# Recognition of ribonuclease VapC by a nanobody

The target is the bacterial ribonuclease VapC: MVRALFDTNILIDYLSGILQAKKELAHYEYRAISTITWMEVMVGAQPDDEAAIRGWLASFDVLELDSQIADRAVAIRRTKKLRLPDAIVRATAQVHSLLLVSRNTKDFSADEPGIRVPYKV

The starting binder is a nanobody: EVQLVESGGGLVQPGGSLRLSCAASGFSSRGSTLAWFRQAPGKEREFVAESFLEGQTFYGASVVGRFTMSRDDSKNTVYLQMNSLRAEDTAVYYCAAWPPGSPPRFYSYWGQGTLVTVSS

Predicted structure:
């Protein structure tokens, strides 16, 4: 049973109607996001869509930024030159032993263990 | 004009079953993403289920294993079979649609809702 954490770009693709994102999300029975991703999606929500998007986001397991994740994110930021939001997302996946699903190939390599890059747009 | 009309709501006892229907007009359900949402009094809207293609359905955690969404694109109709109903399932249930080429909105079209009450 594969348990996945989705980066913001996958959710934004889904909300934009991109077929590959819809197919990717449909592969998982357990879906998680970090608080960073929740915030980034909600920042972009139009007022008329907010209630529906919030309800849809609640169908994910929204994993909070705790001290363990924060410590891991600091270590990642120091060694991999990720921007702090991306470091938090990566740390969340690592601490919870989740597959990180993202299109961000500049910061996340598909060759690394625990990273999945499912499609290109 | 796009319309979504839900039906099949009503009063049911805990543990019971109910089947909701949603008749779509003004667009083709084939090729559209279709969903059910619900909203209980005083609560935020909750995602229930969505179907991208026939046979591909994703469910909210609170209903998985109890609810089954289906679609019949030849009839432009969406269904929600609700089993093992609980008091927490009491809500107005909304059908929603996201056709290709619709405005860049998260679910462009919504029905008026049908009330489901689960009470002994």
């Amino acid at each position: 049973m594969v348990r996945a954490l989705f980066d913001t770009n996958i959710l934004i693709d889904y909300l934009s109607g991109i077929l590959q994102a819809k197919k990717e999300l449909a592969h998982y029975e357990y879906r998680a996001i970090s608080t960073i991703t929740w915030m980034e999606v909600m920042v972009g929500a139009q007022p008329d869509d907010e209630a529906a998007i919030r309800g849809w986001l609640a169908s994910f397991d929204v994993l909070e930024l705790d001290s363990q994740i924060a410590d891991r994110a600091v270590a990642i930021r120091r060694t991999k030159k990720l921007r702090l939001p991306d470091a938090i997302v990566r740390a969340t996946a690592q601490v919870h032993s989740l597959l990180l699903v993202s299109r961000n190939t500049k910061d996340f390599s598909a060759d690394e263990p625990g990273i999945r890059v499912p499609y290109k747009v | 004009e796009v319309q979504l009309v839900e039906s099949g709501g009503g009063l049911v006892q805990p543990g019971g079953s109910l089947r909701l229907s949603c008749a779509a007009s003004g667009f083709s359900s084939r090729g559209s993403t279709l969903a059910w949402f619900r909203q209980a009094p005083g609560k935020e809207r909750e995602f229930v289920a969505e179907s991208f293609l026939e046979g591909q359905t994703f469910y909210g955690a609170s209903v998985v294993g109890r609810f089954t969404m289906s679609r019949d694109d030849s009839k432009n109709t969406v269904y929600l079979q609700m089993n093992s109903l609980r008091a927490e399932d009491t809500a107005v249930y909304y059908c929603a649609a996201w056709p290709p080429g619709s405005p860049p909105r998260f679910y462009s079209y919504w029905g008026q809702g049908t009330l489901v009450t689960v009470s002994s």

The site is mostly helical. One stretch of the target presents Y14, L15, L19 and K22; another presents acidic D49 beside nonpolar A52, I53 and W56. Target R31 lies on a strand. The binder meets this surface with its three variable loops (CDR1, CDR2 and CDR3) and part of its framework. Numbering is sequential along each chain, rather than by an antibody scheme.

All structures and binding outcomes here are computational predictions, and none has been measured. Substitutions always refer to the binder. Each mutant is built on and compared with the current lead, initially the starting nanobody.

## E50Q, R105K and F106H

With E50Q, R105K and F106H, computed binding goes down sharply, and no reliable pose emerges. In the starting binder, E50 in CDR2 hydrogen-bonds to target Y14. In CDR3, R105 forms a salt bridge with target D49, while F106 lies against a patch including L15, I53 and W56. Removing the charge at 50 or putting polar histidine on that patch could each be costly.

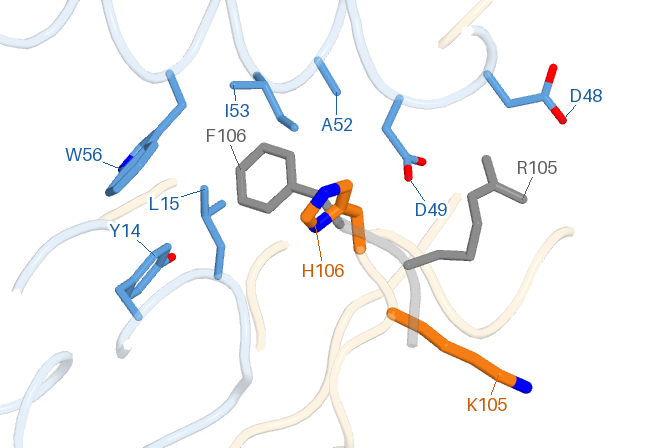
F106H and R105K near target D49, I53 and W56, with old side chains in gray, new ones in orange and target residues in blue. The close-ups each come from a single predicted structure, whose polar contacts are dashed; the discussion ignores those that don't recur across predictions.

## G31N, F58L and F106L

Computed binding goes up with G31N, F58L and F106L, making this the current lead. In CDR2, L58 keeps phenylalanine's contact with target R31 and adds L25, while neighboring Y59 gains a backbone hydrogen bond to R31. Binder L106 touches less than phenylalanine did but retains target L15, A52 and I53. Position 31 in CDR1 makes no lasting contact either way. The smaller hydrophobic side chains may let the loops settle better, though neither is tested alone.

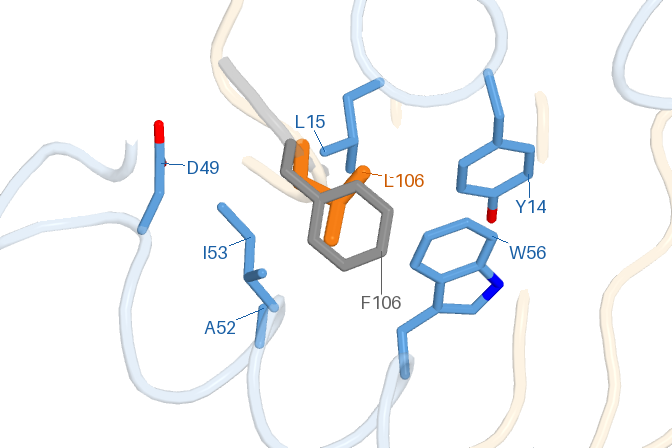
F106L beside target L15, A52, I53 and W56.

## R30S, W98R and R105P

R30S, W98R and R105P send computed binding down. Binder W98, in CDR3, rests against target Y14, L15, G17 and K22, whereas arginine only grazes that area. P105 gives up salt bridges to target D48 and D49, and position 30 in CDR1 stays off the interface. The uncompensated CDR3 losses plausibly explain the decline.

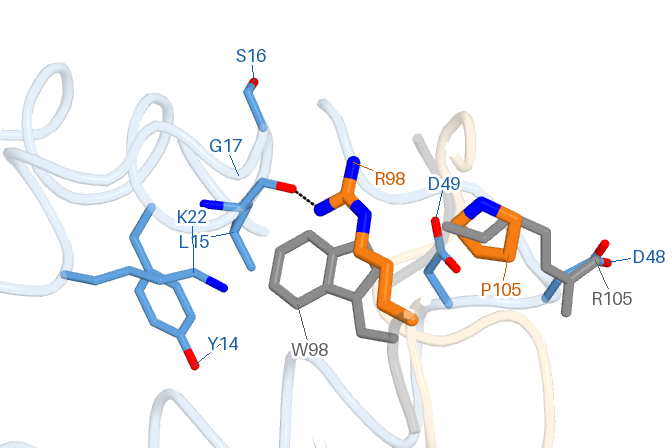
W98R and R105P with target Y14, L15, K22, D48 and D49.

## T33K, F52S and P104F

Computed binding falls steeply with T33K, F52S and P104F, leaving the pose uncertain. Binder T33, in CDR1, hydrogen-bonds to target K22, so a lysine there may be repelled. Serine removes the CDR2 ring that covers target L19, K22, K23 and A26. P104, in CDR3, only brushes target D49.

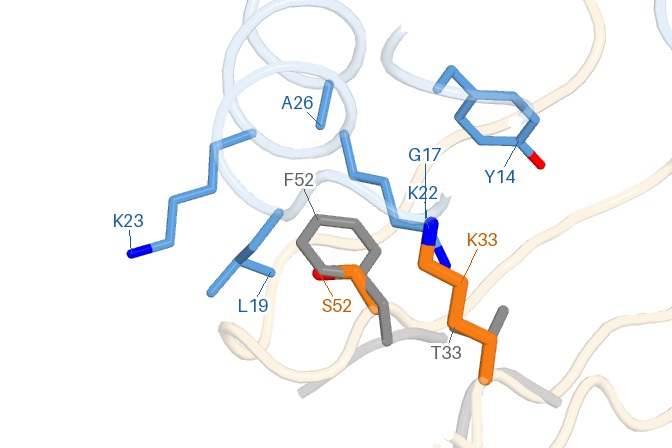
F52S and T33K near target L19, K22 and A26, with the mutant overlaid on the lead's pose.

## T33D, L53Q and L58R

Combining T33D, L53Q and L58R takes computed binding far down, with no dependable placement. Aspartate at 33 could in principle pair with target K22. However, the CDR2 leucines that touch target L19 and L25 both become polar, and R58 may bring positive charge against target R31.

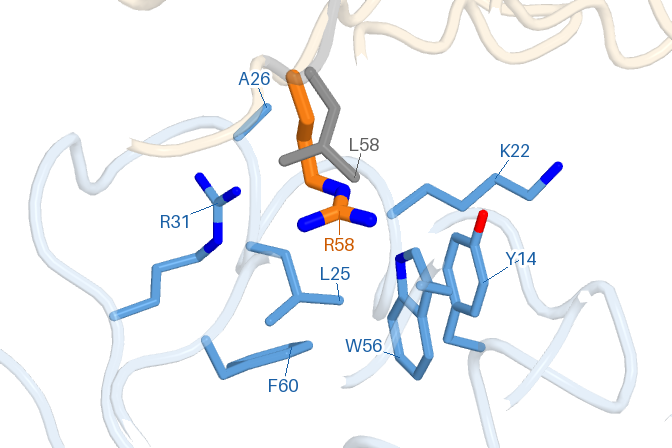
L58R near target L25 and R31, superimposed on the lead's pose.

## T57Y, L58K and L106F

For T57Y, L58K and L106F, computed binding goes down heavily and the pose is unresolved. Tyrosine enlarges a CDR2 residue that skims target A26, and lysine again puts a cation where leucine meets target L25 and R31. Because F106 is compatible with the starting pose, the CDR2 changes are the likelier cause of the lost pose.

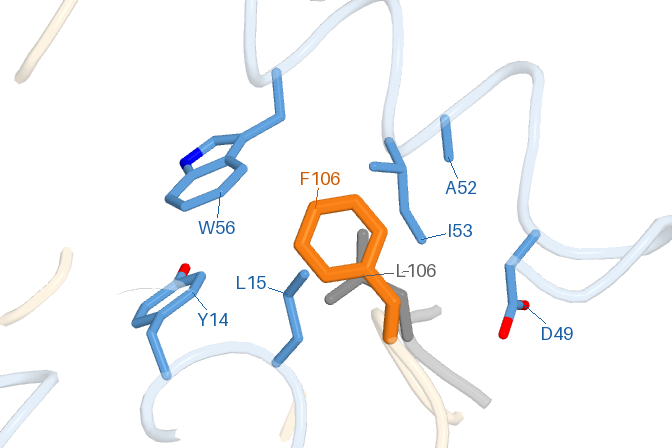
L106F with target L15, A52, I53 and W56.

## F52W, Q56D and L58D

A large drop in computed binding follows F52W, Q56D and L58D. No trustworthy pose results, although the acids might seem suited to target K23, which binder Q56 grazes from CDR2, and to target R31. Aspartate sacrifices the hydrophobic contact at 58, and tryptophan may be too bulky at 52.

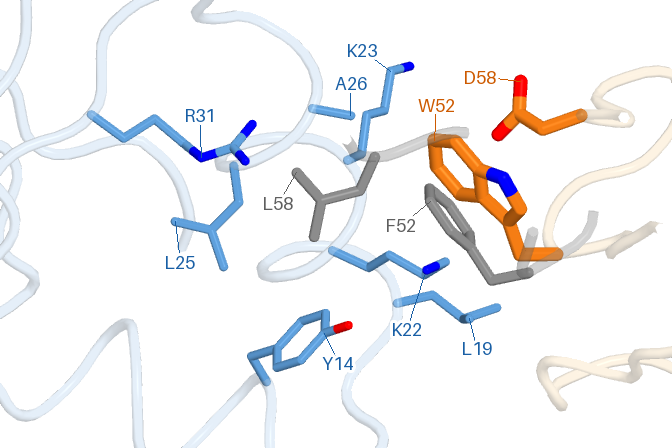
F52W and L58D near target K22, K23, L25 and R31.

## E50Q, F52L, L58T and R105M

E50Q, F52L, L58T and R105M drive computed binding far down, without a credible pose. Together they alter the hydrogen-bond partner of target Y14, shrink the side chains facing K22 and L25, and remove the charge facing D48 and D49. Their separate costs cannot be resolved.

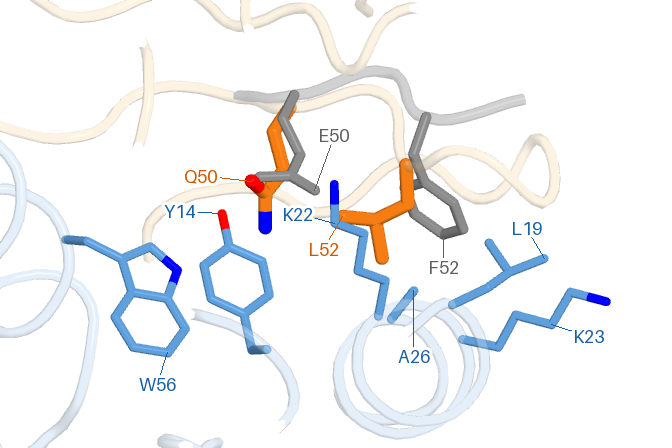
F52L and E50Q near target Y14, L19 and K22, overlaid on the lead's pose.

## E50D, T57I and Y59H

Computed binding goes down markedly with the CDR2 substitutions E50D, T57I and Y59H, and the pose is again uncertain. Aspartate keeps the charge but may be too short to reach target Y14. Isoleucine adds bulk near target A26, and binder Y59 bonds to target R31 through its backbone, so the effect of histidine is unclear.

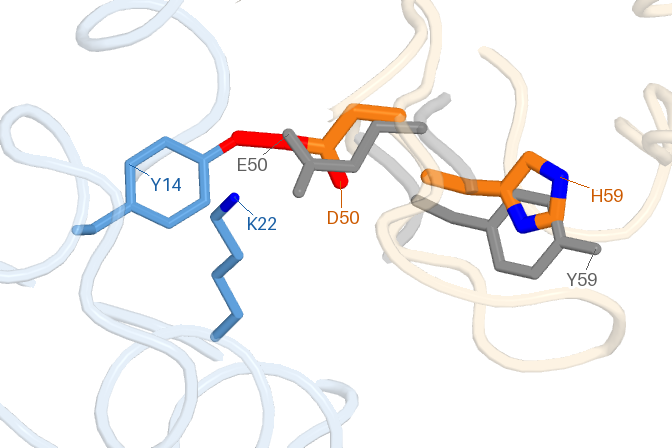
E50D and Y59H, shown with target Y14 and K22.

## T33S, E50Q and L53F

With T33S, E50Q and L53F, computed binding drops steeply and no convincing complex forms. Serine keeps a hydroxyl for target K22, and phenylalanine remains hydrophobic opposite L19. Suspicion falls on E50Q, since every replacement of E50 accompanies a lost pose, though always alongside other changes.

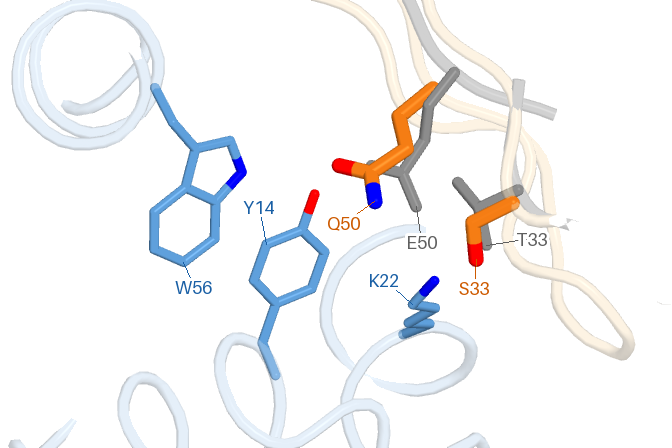
E50Q and T33S near target Y14 and K22, superimposed on the lead's pose.

## L34M, W98R and Y107F

L34M, W98R and Y107F bring computed binding down substantially. Binder R98 trades tryptophan's broad contact for a hydrogen bond to the backbone of target L15. F107, in CDR3, lacks the hydroxyl that bonds to target Y14 and merely brushes D49. Position 34 in CDR1 has no stable contact either way, so the weakened hold around Y14 is the more likely explanation.

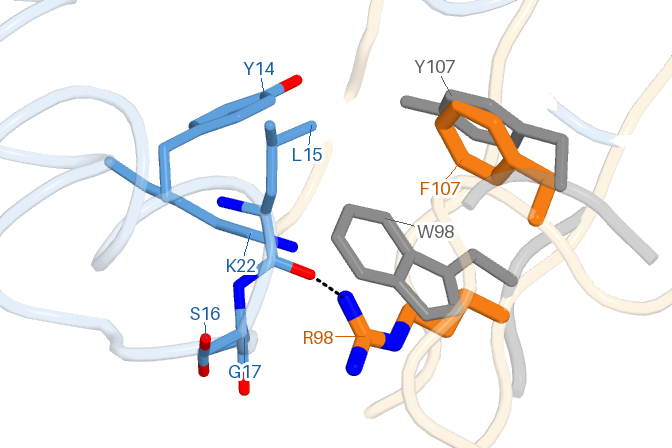
W98R and Y107F beside target Y14, L15 and K22.

## T33D, L53S, W98R and P104G

Computed binding goes up with T33D, L53S, W98R and P104G, and this mutant becomes the current lead. Binder D33 replaces a hydrogen bond to target K22 with a salt bridge, and R98 bonds to the backbone of both Y14 and L15. S53 lets go of target L19, which binder E54 now touches, while F52 gains contact with Y14. Like proline, G104 only grazes target D49.

T33D and W98R each appear in earlier, weaker mutants, so context matters. One inference is that the acid at 33 offsets the positive charge R98 brings near target K22.

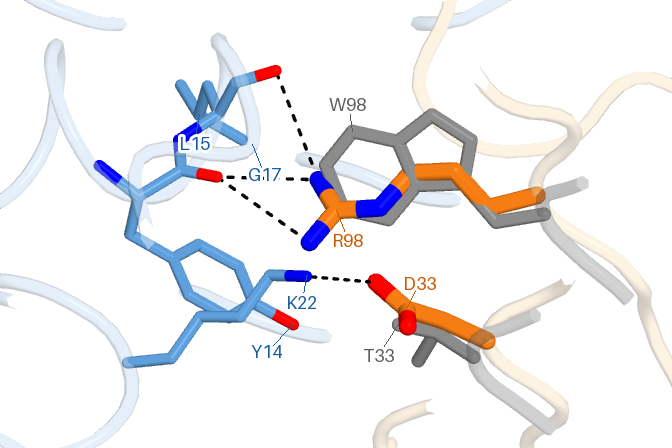
W98R and T33D with target Y14, L15 and K22.

## Q56G, S102G and R105P

Q56G, S102G and R105P raise computed binding, and all are carried into the current lead. Binder G56 drops a marginal contact with target K23, and position 102 in CDR3 stays clear of the target. P105 loses the salt bridge to target D49 but still touches D48, while framework E44 gains a salt bridge with target R54. That new pair may supply the compensation missing from the earlier R105P mutant.

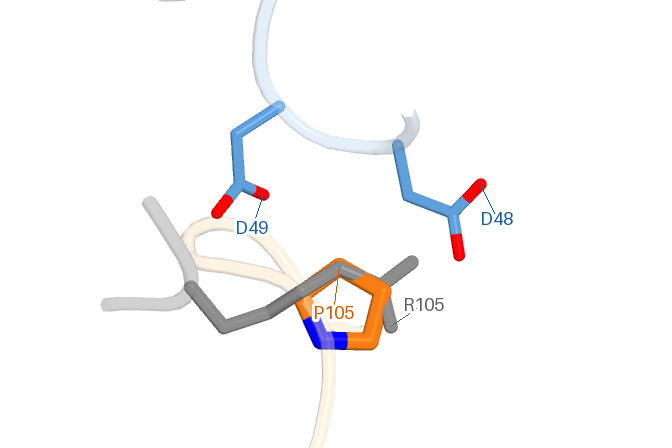
R105P beside target D48 and D49.

## E54N, R98K and L106F

Computed binding goes down sharply with E54N, R98K and L106F. In CDR2, N54 still touches target L19 but loses glutamate's salt bridge to K22. Binder K98 remains near that lysine's like charge, without arginine's bonds to the Y14 and L15 backbone. F106 covers more hydrophobic surface but loses a backbone hydrogen bond to target D49. The added packing apparently cannot repay the polar losses.

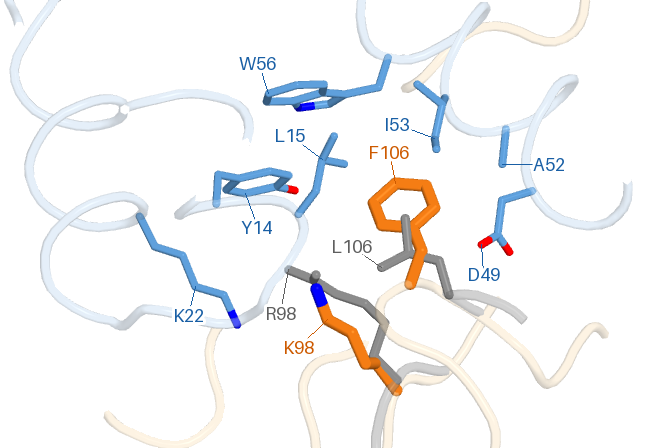
L106F and R98K with target Y14, L15, K22, D49 and W56.

## S32Y, P99R and P103S

With S32Y in CDR1 and P99R and P103S in CDR3, computed binding goes up, and the mutant takes over as the current lead. None of these positions holds a steady contact before or after, so contacts do not explain the gain. A change in loop shape is possible.

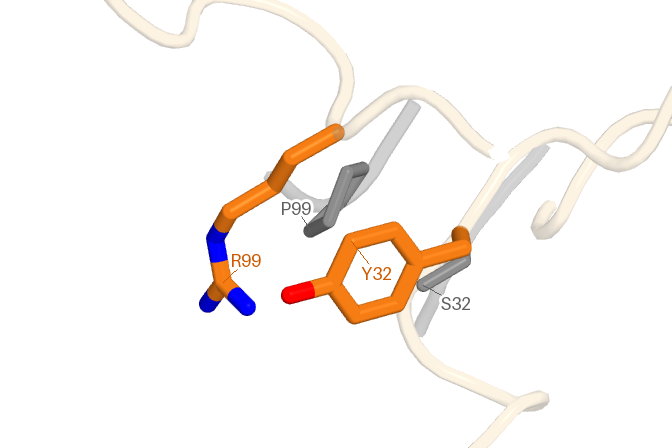
S32Y and P99R, with no target residue close enough to be drawn.

## What the target favors

The S32Y, P99R and P103S mutant is the best design overall, with a confidently modelled interface and computed binding far above the start: EVQLVESGGGLVQPGGSLRLSCAASGFSSRNYDLAWFRQAPGKEREFVAESFSEGGTLYGASVVGRFTMSRDDSKNTVYLQMNSLRAEDTAVYYCAARRPGGSGPLYSYWGQGTLVTVSS

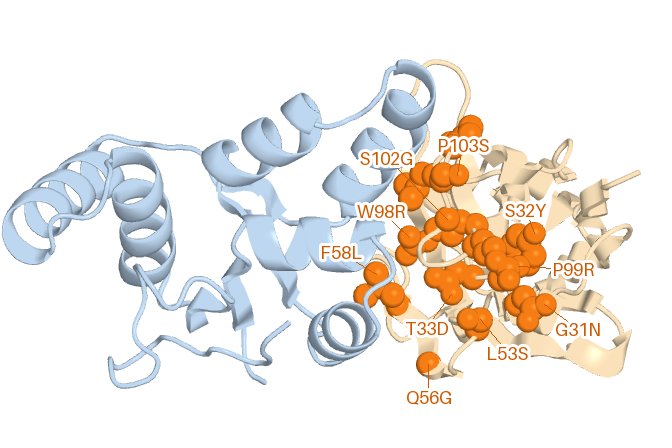
The final complex, with the target pale blue, the binder pale orange and side chains that differ from the start as orange spheres.

The predictions favor acids at binder 33 and 54 around target K22 and, in that setting, arginine at 98 to bond with the Y14 and L15 backbone. They favor glutamate at 50 for the hydrogen bond to target Y14, phenylalanine at 52 against Y14 and K22, and leucines at 58 and 106 for the surfaces around L25 and I53. Framework F37, F47 and W110 cover target A52 and W56, while binder E44 pairs with R54.

The predictions argue against replacing E50 or F52, putting polar or charged side chains at 58, and stripping acidic partners from target K22. Because the substitutions come in groups, these preferences are inferences about combinations and may not hold for each residue alone.